Nanobody binding to phosphoheptose isomerase

The target is the enzyme phosphoheptose isomerase, or possibly one domain of it. The site considered here combines helical surface with neighbouring loops, and carries charged, polar and aromatic side chains. The binder is a nanobody, a single antibody domain with three variable loops, CDR1 to CDR3.

Target sequence: MTYVFDIDGTICTVTDGEYSTAKPLQSRINKVNTLYDEGHEIIFQTARGMGRSDNSEAFAYAKFYEFTKKQLKDWGVRYHSLFLGKPSGDMYIDDKGIKDSDFFAN

Starting nanobody: EVQLVESGGGLVQAGESLRLSCAASGSLAGVFELGWYRQPPGKQREGVAAILDGETTAYAESVKGRFAISKANAKNTVYLQMNSLRPEDTAVYYCKVEKRGREYWGQGTQVTVSS

Predicted structure:
Amino acid sequence: MTYVFDIDGTICTVTDGEYSTAKPLQSRINKVNTLYDEGHEIIFQTARGMGRSDNSEAFAYAKFYEFTKKQLKDWGVRYHSLFLGKPSGDMYIDDKGIKDSDFFAN
Amino acid sequence: EVQLVESGGGLVQAGESLRLSCAASGSLAGVFELGWYRQPPGKQREGVAAILDGETTAYAESVKGRFAISKANAKNTVYLQMNSLRPEDTAVYYCKVEKRGREYWGQGTQVTVSS
Repeated sequence: MTYVFDIDGTICTVTDGEYSTAKPLQSRINKVNTLYDEGHEIIFQTARGMGRSDNSEAFAYAKFYEFTKKQLKDWGVRYHSLFLGKPSGDMYIDDKGIKDSDFFAN
Repeated sequence: EVQLVESGGGLVQAGESLRLSCAASGSLAGVFELGWYRQPPGKQREGVAAILDGETTAYAESVKGRFAISKANAKNTVYLQMNSLRPEDTAVYYCKVEKRGREYWGQGTQVTVSS
């Protein structure tokens, strides 16, 4: 299967834009890594940096992509692709969606 | 509070190099972003290069391979090495520090590249 995960609030704690203070949720990361090792495709898509402007979306994308890539590596997360550019929103409605708490439940 | 003073701008010919410096009034340890931004004549300010969380570098596509950002923690200074300069690089260059959600900006240094 192909799994598309969020990052903030899903595999790490939510921050108020201070992404360097995010703490990994190691039990959830372990489950993601197990899915990776079982041969599933693991994709991350995040809204990091998309709710504000540095006068250039391309530069904001480059900054937060490099930062997030380093952070995922430091947390030991295994994955195939990382995408930014997810619109920032309060609720995501999707026919393939599942709540993080339901997916990672015991 | 962080105060920033840029230096090293000037008039150069296309193909030449310049090194910009940004001296900070306090420690650069623990800041989220150390960055260089520029405002070309008649245009909005745009990002050039950044060091994130002290380690991760990012560059605007237009400067990749030509510009290099670095820092010297002992001097509380961030640098921008600009090689193979082009007329399109003409701008006022600003140093930026982001710490705990607050942005601090220098007053800028003019870089002019003539053909």

Residues are numbered sequentially along each chain, not by an antibody scheme. All structures and binding effects described here are computed, and none is measured.

At the start, the binder surrounds target Lys63 with Glu33, Tyr37, Ala50, Leu52 and Ala58, while its Phe32 rests against target Phe64. Each variant carries several replacements and is compared with the parent sequence, the best design up to that point.

The E33R/T56V/R100E variant may well bind much less tightly than the parent sequence. It has no reliable modelled placement. Glu33 in CDR1 forms a salt bridge with target Lys63, so arginine there plausibly turns attraction into repulsion. Thr56 in CDR2 has no lasting contact, and Arg100 in CDR3 only grazes target Glu18.

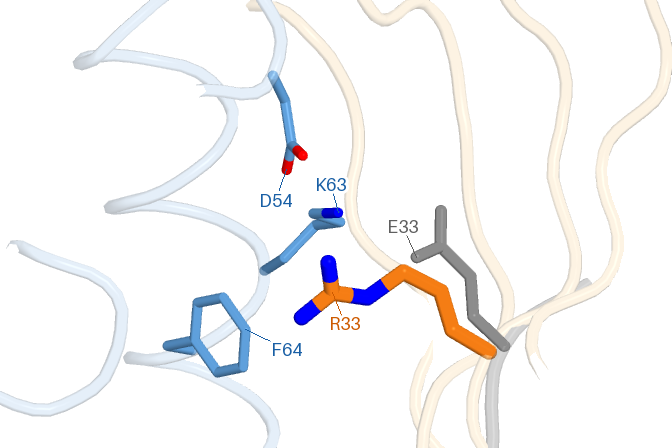
E33R overlaid on the parent pose near target Asp54, Lys63 and Phe64, with old side chains gray, new ones orange and target residues blue. Only one of the repeated predictions is pictured each time, with dashes for its possible hydrogen bonds; a bond that most other predictions lack is treated as absent in the text.

E55D/G101R/E103D yields a binder predicted to grip the target more firmly. In CDR3, Gly101 merely brushes target Glu18, whereas arginine lies against it and hydrogen bonds to the backbone of target Asp16, a sensible match for an acidic loop. Shortening Glu103 removes a like-charge approach to target Asp54, and Asp55 in CDR2 now skims target Lys70. Any of these may help, and this variant becomes the parent sequence.

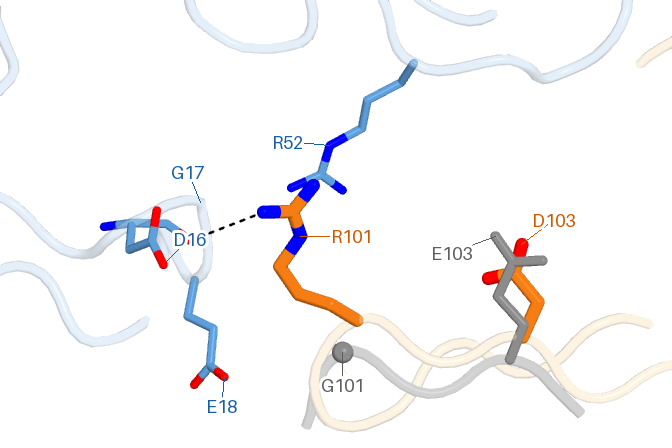
G101R and E103D beside target Asp16, Gly17, Glu18 and Arg52.

For D53T/D55Y/R101N, the predicted outcome is a large loss of affinity. The complex no longer settles into a trustworthy arrangement. Asparagine is neutral and probably too short to keep the hold of Arg101 on the target's acidic loop. In CDR2, the variant also alters Asp53, which lies against target Ser20 and Phe67, and adds bulk at the peripheral position 55.

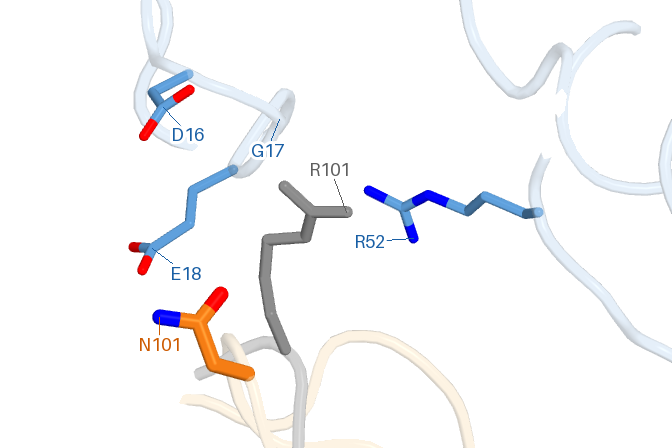
R101N overlaid on the parent pose near target Asp16, Glu18 and Arg52.

With F32T/L52W/A58Y, the computed hold on the target is far looser. How this variant would sit is unclear. Threonine gives up the CDR1 ring that meets target Phe64 and Phe67, while two large aromatics in CDR2 may crowd the space that binder Leu52 and Ala58 fill beside target Lys63.

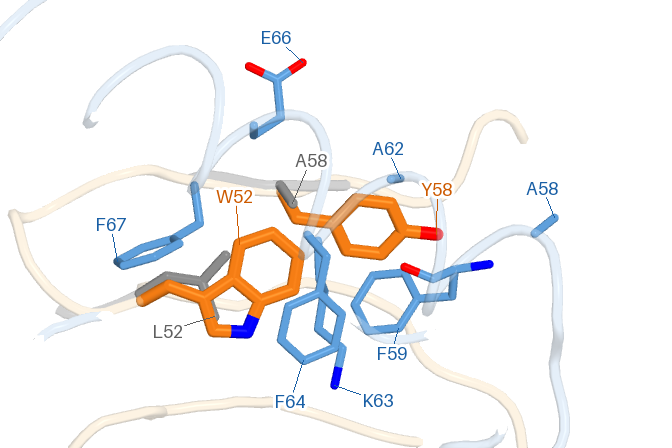
A58Y and L52W overlaid on the parent pose near target Ala62, Lys63 and Phe67.

Introducing A50R/D55S/Y59N sharply lowers the predicted affinity. No dependable complex emerges from these CDR2 replacements. Ala50 sits against target Lys63, where a long, positive arginine seems ill suited. Binder Asp55 and Tyr59 make only glancing contacts, the latter with target Phe59 and Ala62.

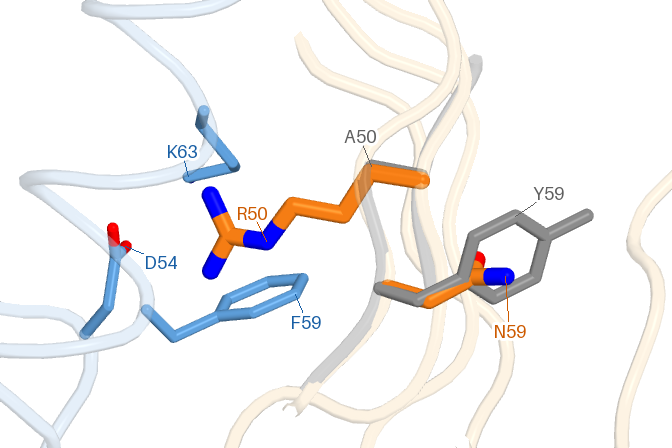
A50R and Y59N overlaid on the parent pose near target Asp54, Phe59 and Lys63.

The A50G/L52R/A58G variant is expected to bind much less tightly than its parent. Its position on the target is uncertain. All three original CDR2 side chains touch target Lys63. The glycines remove nonpolar surface and may loosen the backbone, while arginine brings a positive charge toward that lysine.

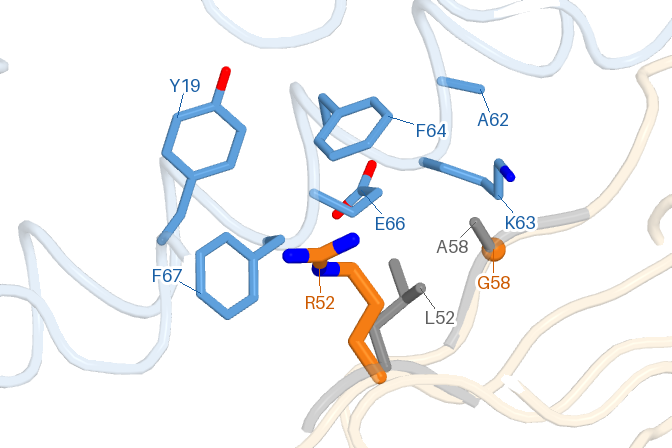
L52R and A58G overlaid on the parent pose near target Ala62, Lys63 and Phe67.

E33R/Y59T/E98P yields a far weaker modelled grip. No convincing fit is found, and two salt bridges are forfeited, from Glu33 to target Lys63 and from Glu98 in CDR3 to target Arg52. Threonine also removes the lightly engaged ring of Tyr59. The recurrence of E33R casts suspicion on it without isolating its effect.

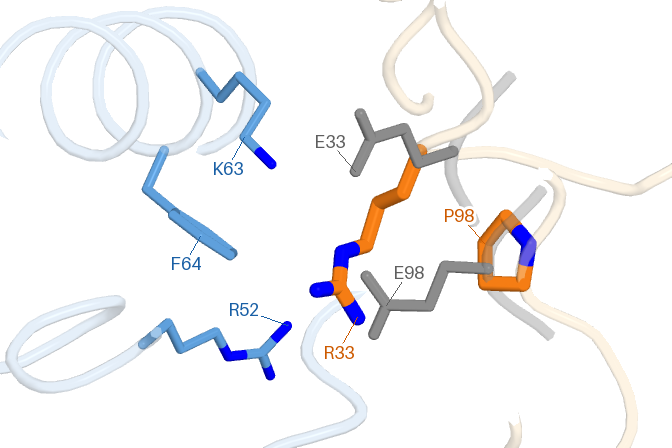
E33R and E98P overlaid on the parent pose near target Arg52, Lys63 and Phe64.

For F32L/L52Y/R101S, the prediction is a steep loss of affinity. The binding geometry is unresolved. Leucine keeps position 32 nonpolar but offers no ring to target Phe64 and Phe67, tyrosine enlarges position 52 beside target Lys63, and serine lacks the reach and charge of Arg101.

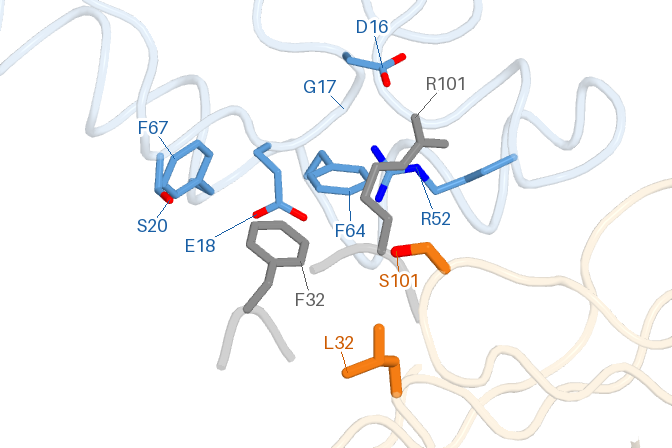
R101S and F32L with target Asp16, Glu18, Phe64 and Phe67.

L52E/D53E/K96R makes the computed hold much looser. The variant cannot be placed with confidence. Glutamate at 52 might seem a partner for target Lys63, but it puts charge where leucine meets target Phe67, as does the lengthened acid at 53. Arginine at 96 in CDR3 retains the positive charge already near target Lys63.

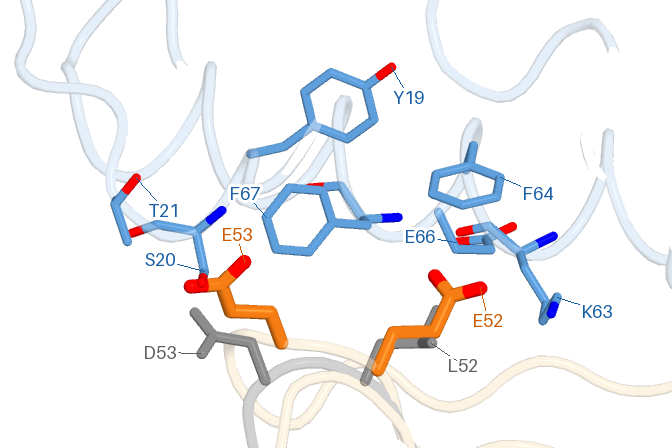
L52E and D53E overlaid on the parent pose near target Ser20, Lys63 and Phe67.

Introducing D53N/D55G/E98L greatly lowers the expected affinity. Again the placement is unreliable. Asparagine keeps the shape of Asp53 without its charge, and glycine drops the faint contact with target Lys70. Leucine cannot form the salt bridge from position 98 to target Arg52 and may offer too little in exchange.

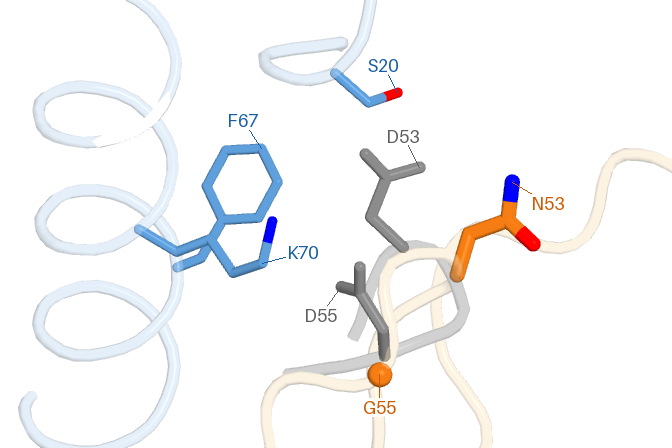
D53N and D55G overlaid on the parent pose near target Ser20, Phe67 and Lys70.

The D53P/E98F/R100Y variant may well bind far more tightly than the parent sequence. Phe98 trades the salt bridge for packing against target Gly17, Glu18 and Arg52. A flat ring can cover backbone and the nonpolar stems of charged side chains, which may explain the gain, although it is not isolated. Pro53 gives up contact with target Phe67 and only brushes target Ser20, while Tyr100, like the arginine before it, grazes target Glu18.

Other contacts shift too. Binder Phe32 now lies against target Glu18 and Thr21, and framework Tyr37 gains a hydrogen bond to target Asp54, though Glu33 also nears that acid. Arg101 forms a salt bridge with target Asp16, and Asp103 with target Arg52. This variant becomes the parent sequence.

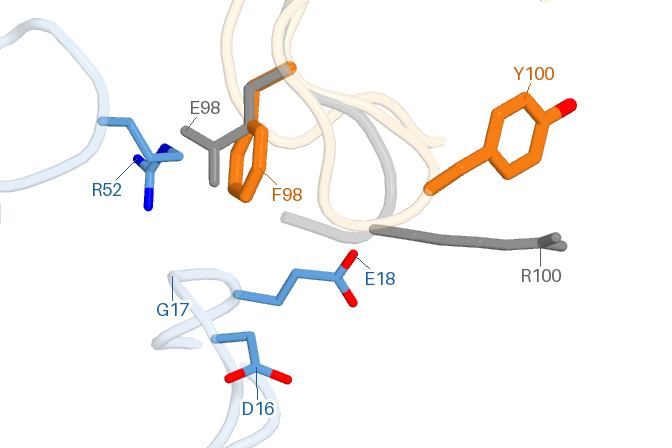
E98F and R100Y near target Gly17, Glu18 and Arg52, with the parent overlaid on the new pose.

L52I/F98Y/D103Y yields a binder predicted to grip much less firmly. No credible arrangement is obtained. Tyrosine at 103 removes the salt bridge to target Arg52. The other replacements look mild, but an added hydroxyl at 98, or altered branching at 52 against target Lys63 and Phe64, could disturb a close fit.

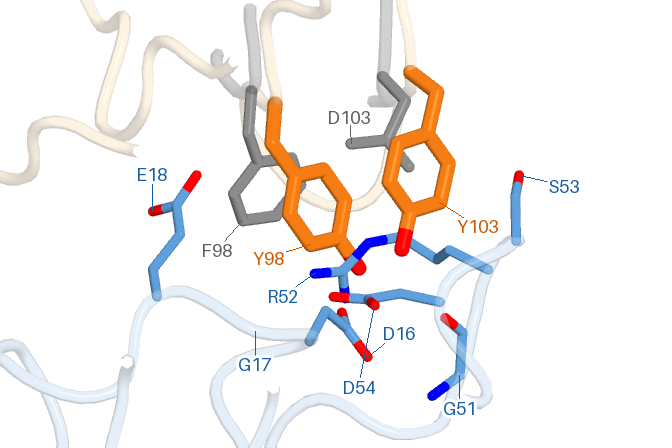
F98Y and D103Y overlaid on the parent pose near target Glu18, Arg52 and Asp54.

For T57I/F98E/D103E, the computed outcome is a large loss of affinity. Glu98 regains its salt bridge to target Arg52, but the ring's packing disappears and Glu103 has no lasting contact. Binder Phe32 moves from target Glu18 and Thr21 back to target Phe64 and Phe67. Ile57 in CDR2 adds only a slight touch on target Glu66.

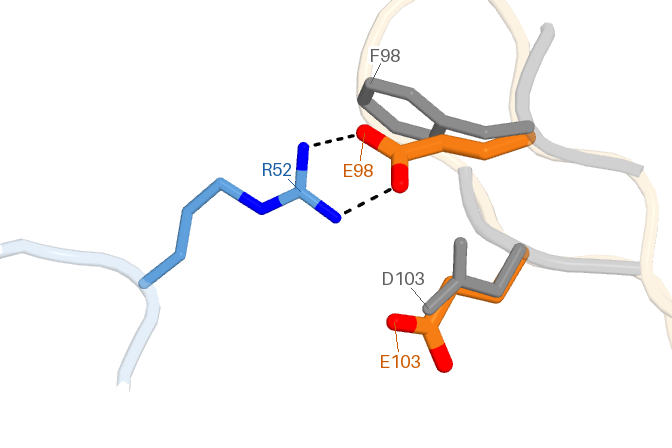
F98E and D103E near target Arg52, with the parent overlaid on the new pose.

With F32Y/E33D/P53S, the predicted hold is far looser. The model leaves the binder's position in doubt. Tyrosine adds a hydroxyl to the ring against target Glu18 and Thr21, aspartate may fall short of target Lys63, and serine relaxes the backbone constraint of Pro53.

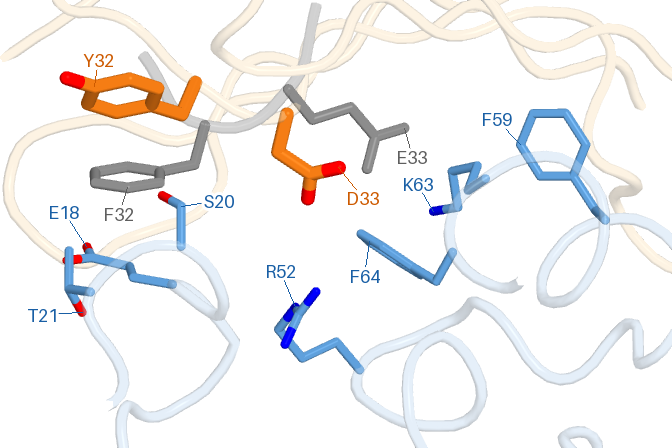
E33D and F32Y overlaid on the parent pose near target Glu18, Thr21 and Lys63.

Introducing L34M/F98E/D103E strongly lowers the modelled affinity. Position 34 in CDR1 has no steady contact with either side chain, and the CDR3 and Phe32 contacts change just as in T57I/F98E/D103E. The shared pair is therefore the likely cause, suggesting that Phe98 with Asp103 suits the region around target Arg52 better than two glutamates do.

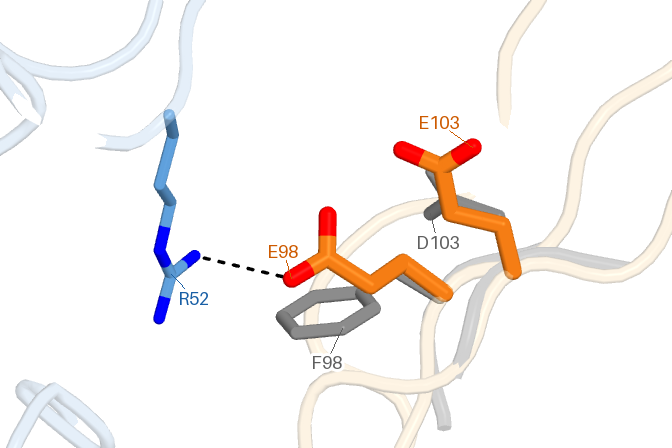
F98E and D103E beside target Arg52, with the parent overlaid on this variant's pose.

The T56S/F98E/R101G variant is expected to bind far less tightly than its parent. It finds no well-defined seat. Thr56 has no lasting contact to lose, so the likelier cause is removing both Phe98 and Arg101, which together cover the target loop from Asp16 to Glu18.

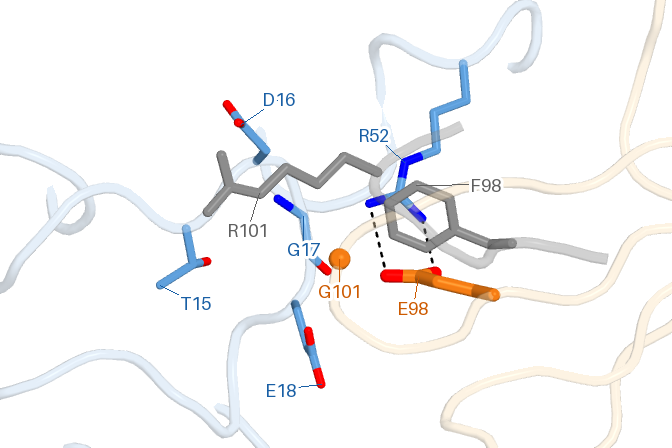
F98E and R101G with target Asp16, Gly17, Glu18 and Arg52.

F32V/E33D/F98V yields a much weaker predicted grip. The binder adopts a different pose, in which neither valine keeps a steady contact. Asp33 hydrogen bonds to target Ser56 and the backbone of target Glu57 and Ala58, while approaching the negative charge of that glutamate. These new bonds apparently do not repay the loss of two rings and the original salt bridge.

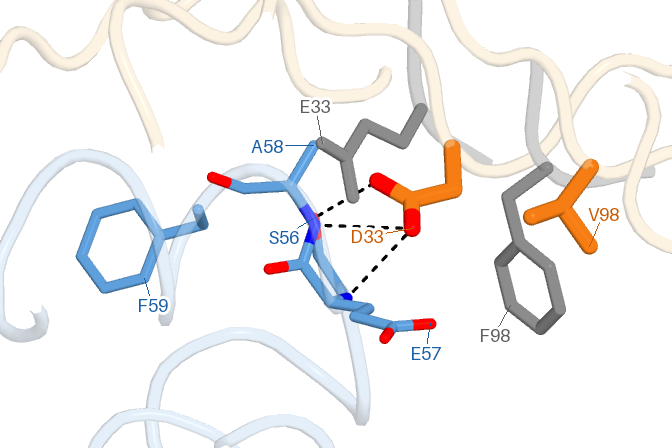
E33D and F98V with target Ser56, Glu57 and Ala58, and the parent overlaid on the new pose.

For E33D/F98M/R101L, the prediction is a large loss of affinity. The docking is again uncertain. Methionine is nonpolar but lacks the flat face of Phe98, leucine cannot form a salt bridge with target Asp16, and the shortened acid at 33 may weaken the link to target Lys63.

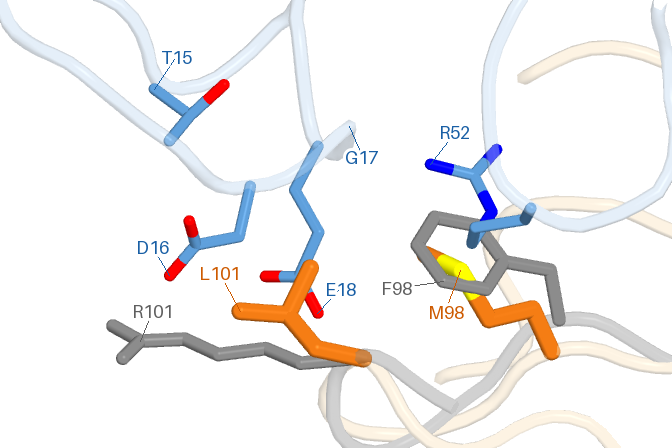
R101L and F98M overlaid on the parent pose near target Asp16, Glu18 and Arg52.

The best design overall combines E55D/G101R/E103D with D53P/E98F/R100Y. It is predicted to bind far better than the starting nanobody, with moderate confidence in the modelled interface.

Final nanobody: EVQLVESGGGLVQAGESLRLSCAASGSLAGVFELGWYRQPPGKQREGVAAILPGDTTAYAESVKGRFAISKANAKNTVYLQMNSLRPEDTAVYYCKVFKYRRDYWGQGTQVTVSS

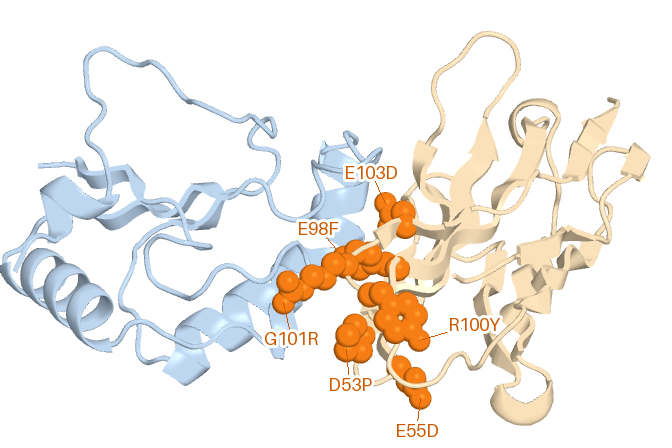
The whole final complex, with the target pale blue, the binder pale orange and side chains that differ from the start as orange spheres.

The predictions favor a binder that engages two neighbouring regions. Around target Lys63, they favor glutamate at binder position 33, a hydrogen-bonding Tyr37, and the compact nonpolar set of Ala50, Leu52 and Ala58. Across the target's loops, they favor phenylalanine at 32 and 98 for packing, arginine at 101 for target Asp16 and Glu18, and aspartate at 103 for target Arg52. Pro53, Asp55 and Tyr100 are retained but contribute little direct contact.

The predictions disfavor added positive charge or bulk around target Lys63, loss of either phenylalanine, and a short or neutral residue at 101. Even conservative replacements at 32, 33, 52 and 98 appear only in variants with much weaker predicted binding. Because replacements always come in groups, each of these preferences remains an inference.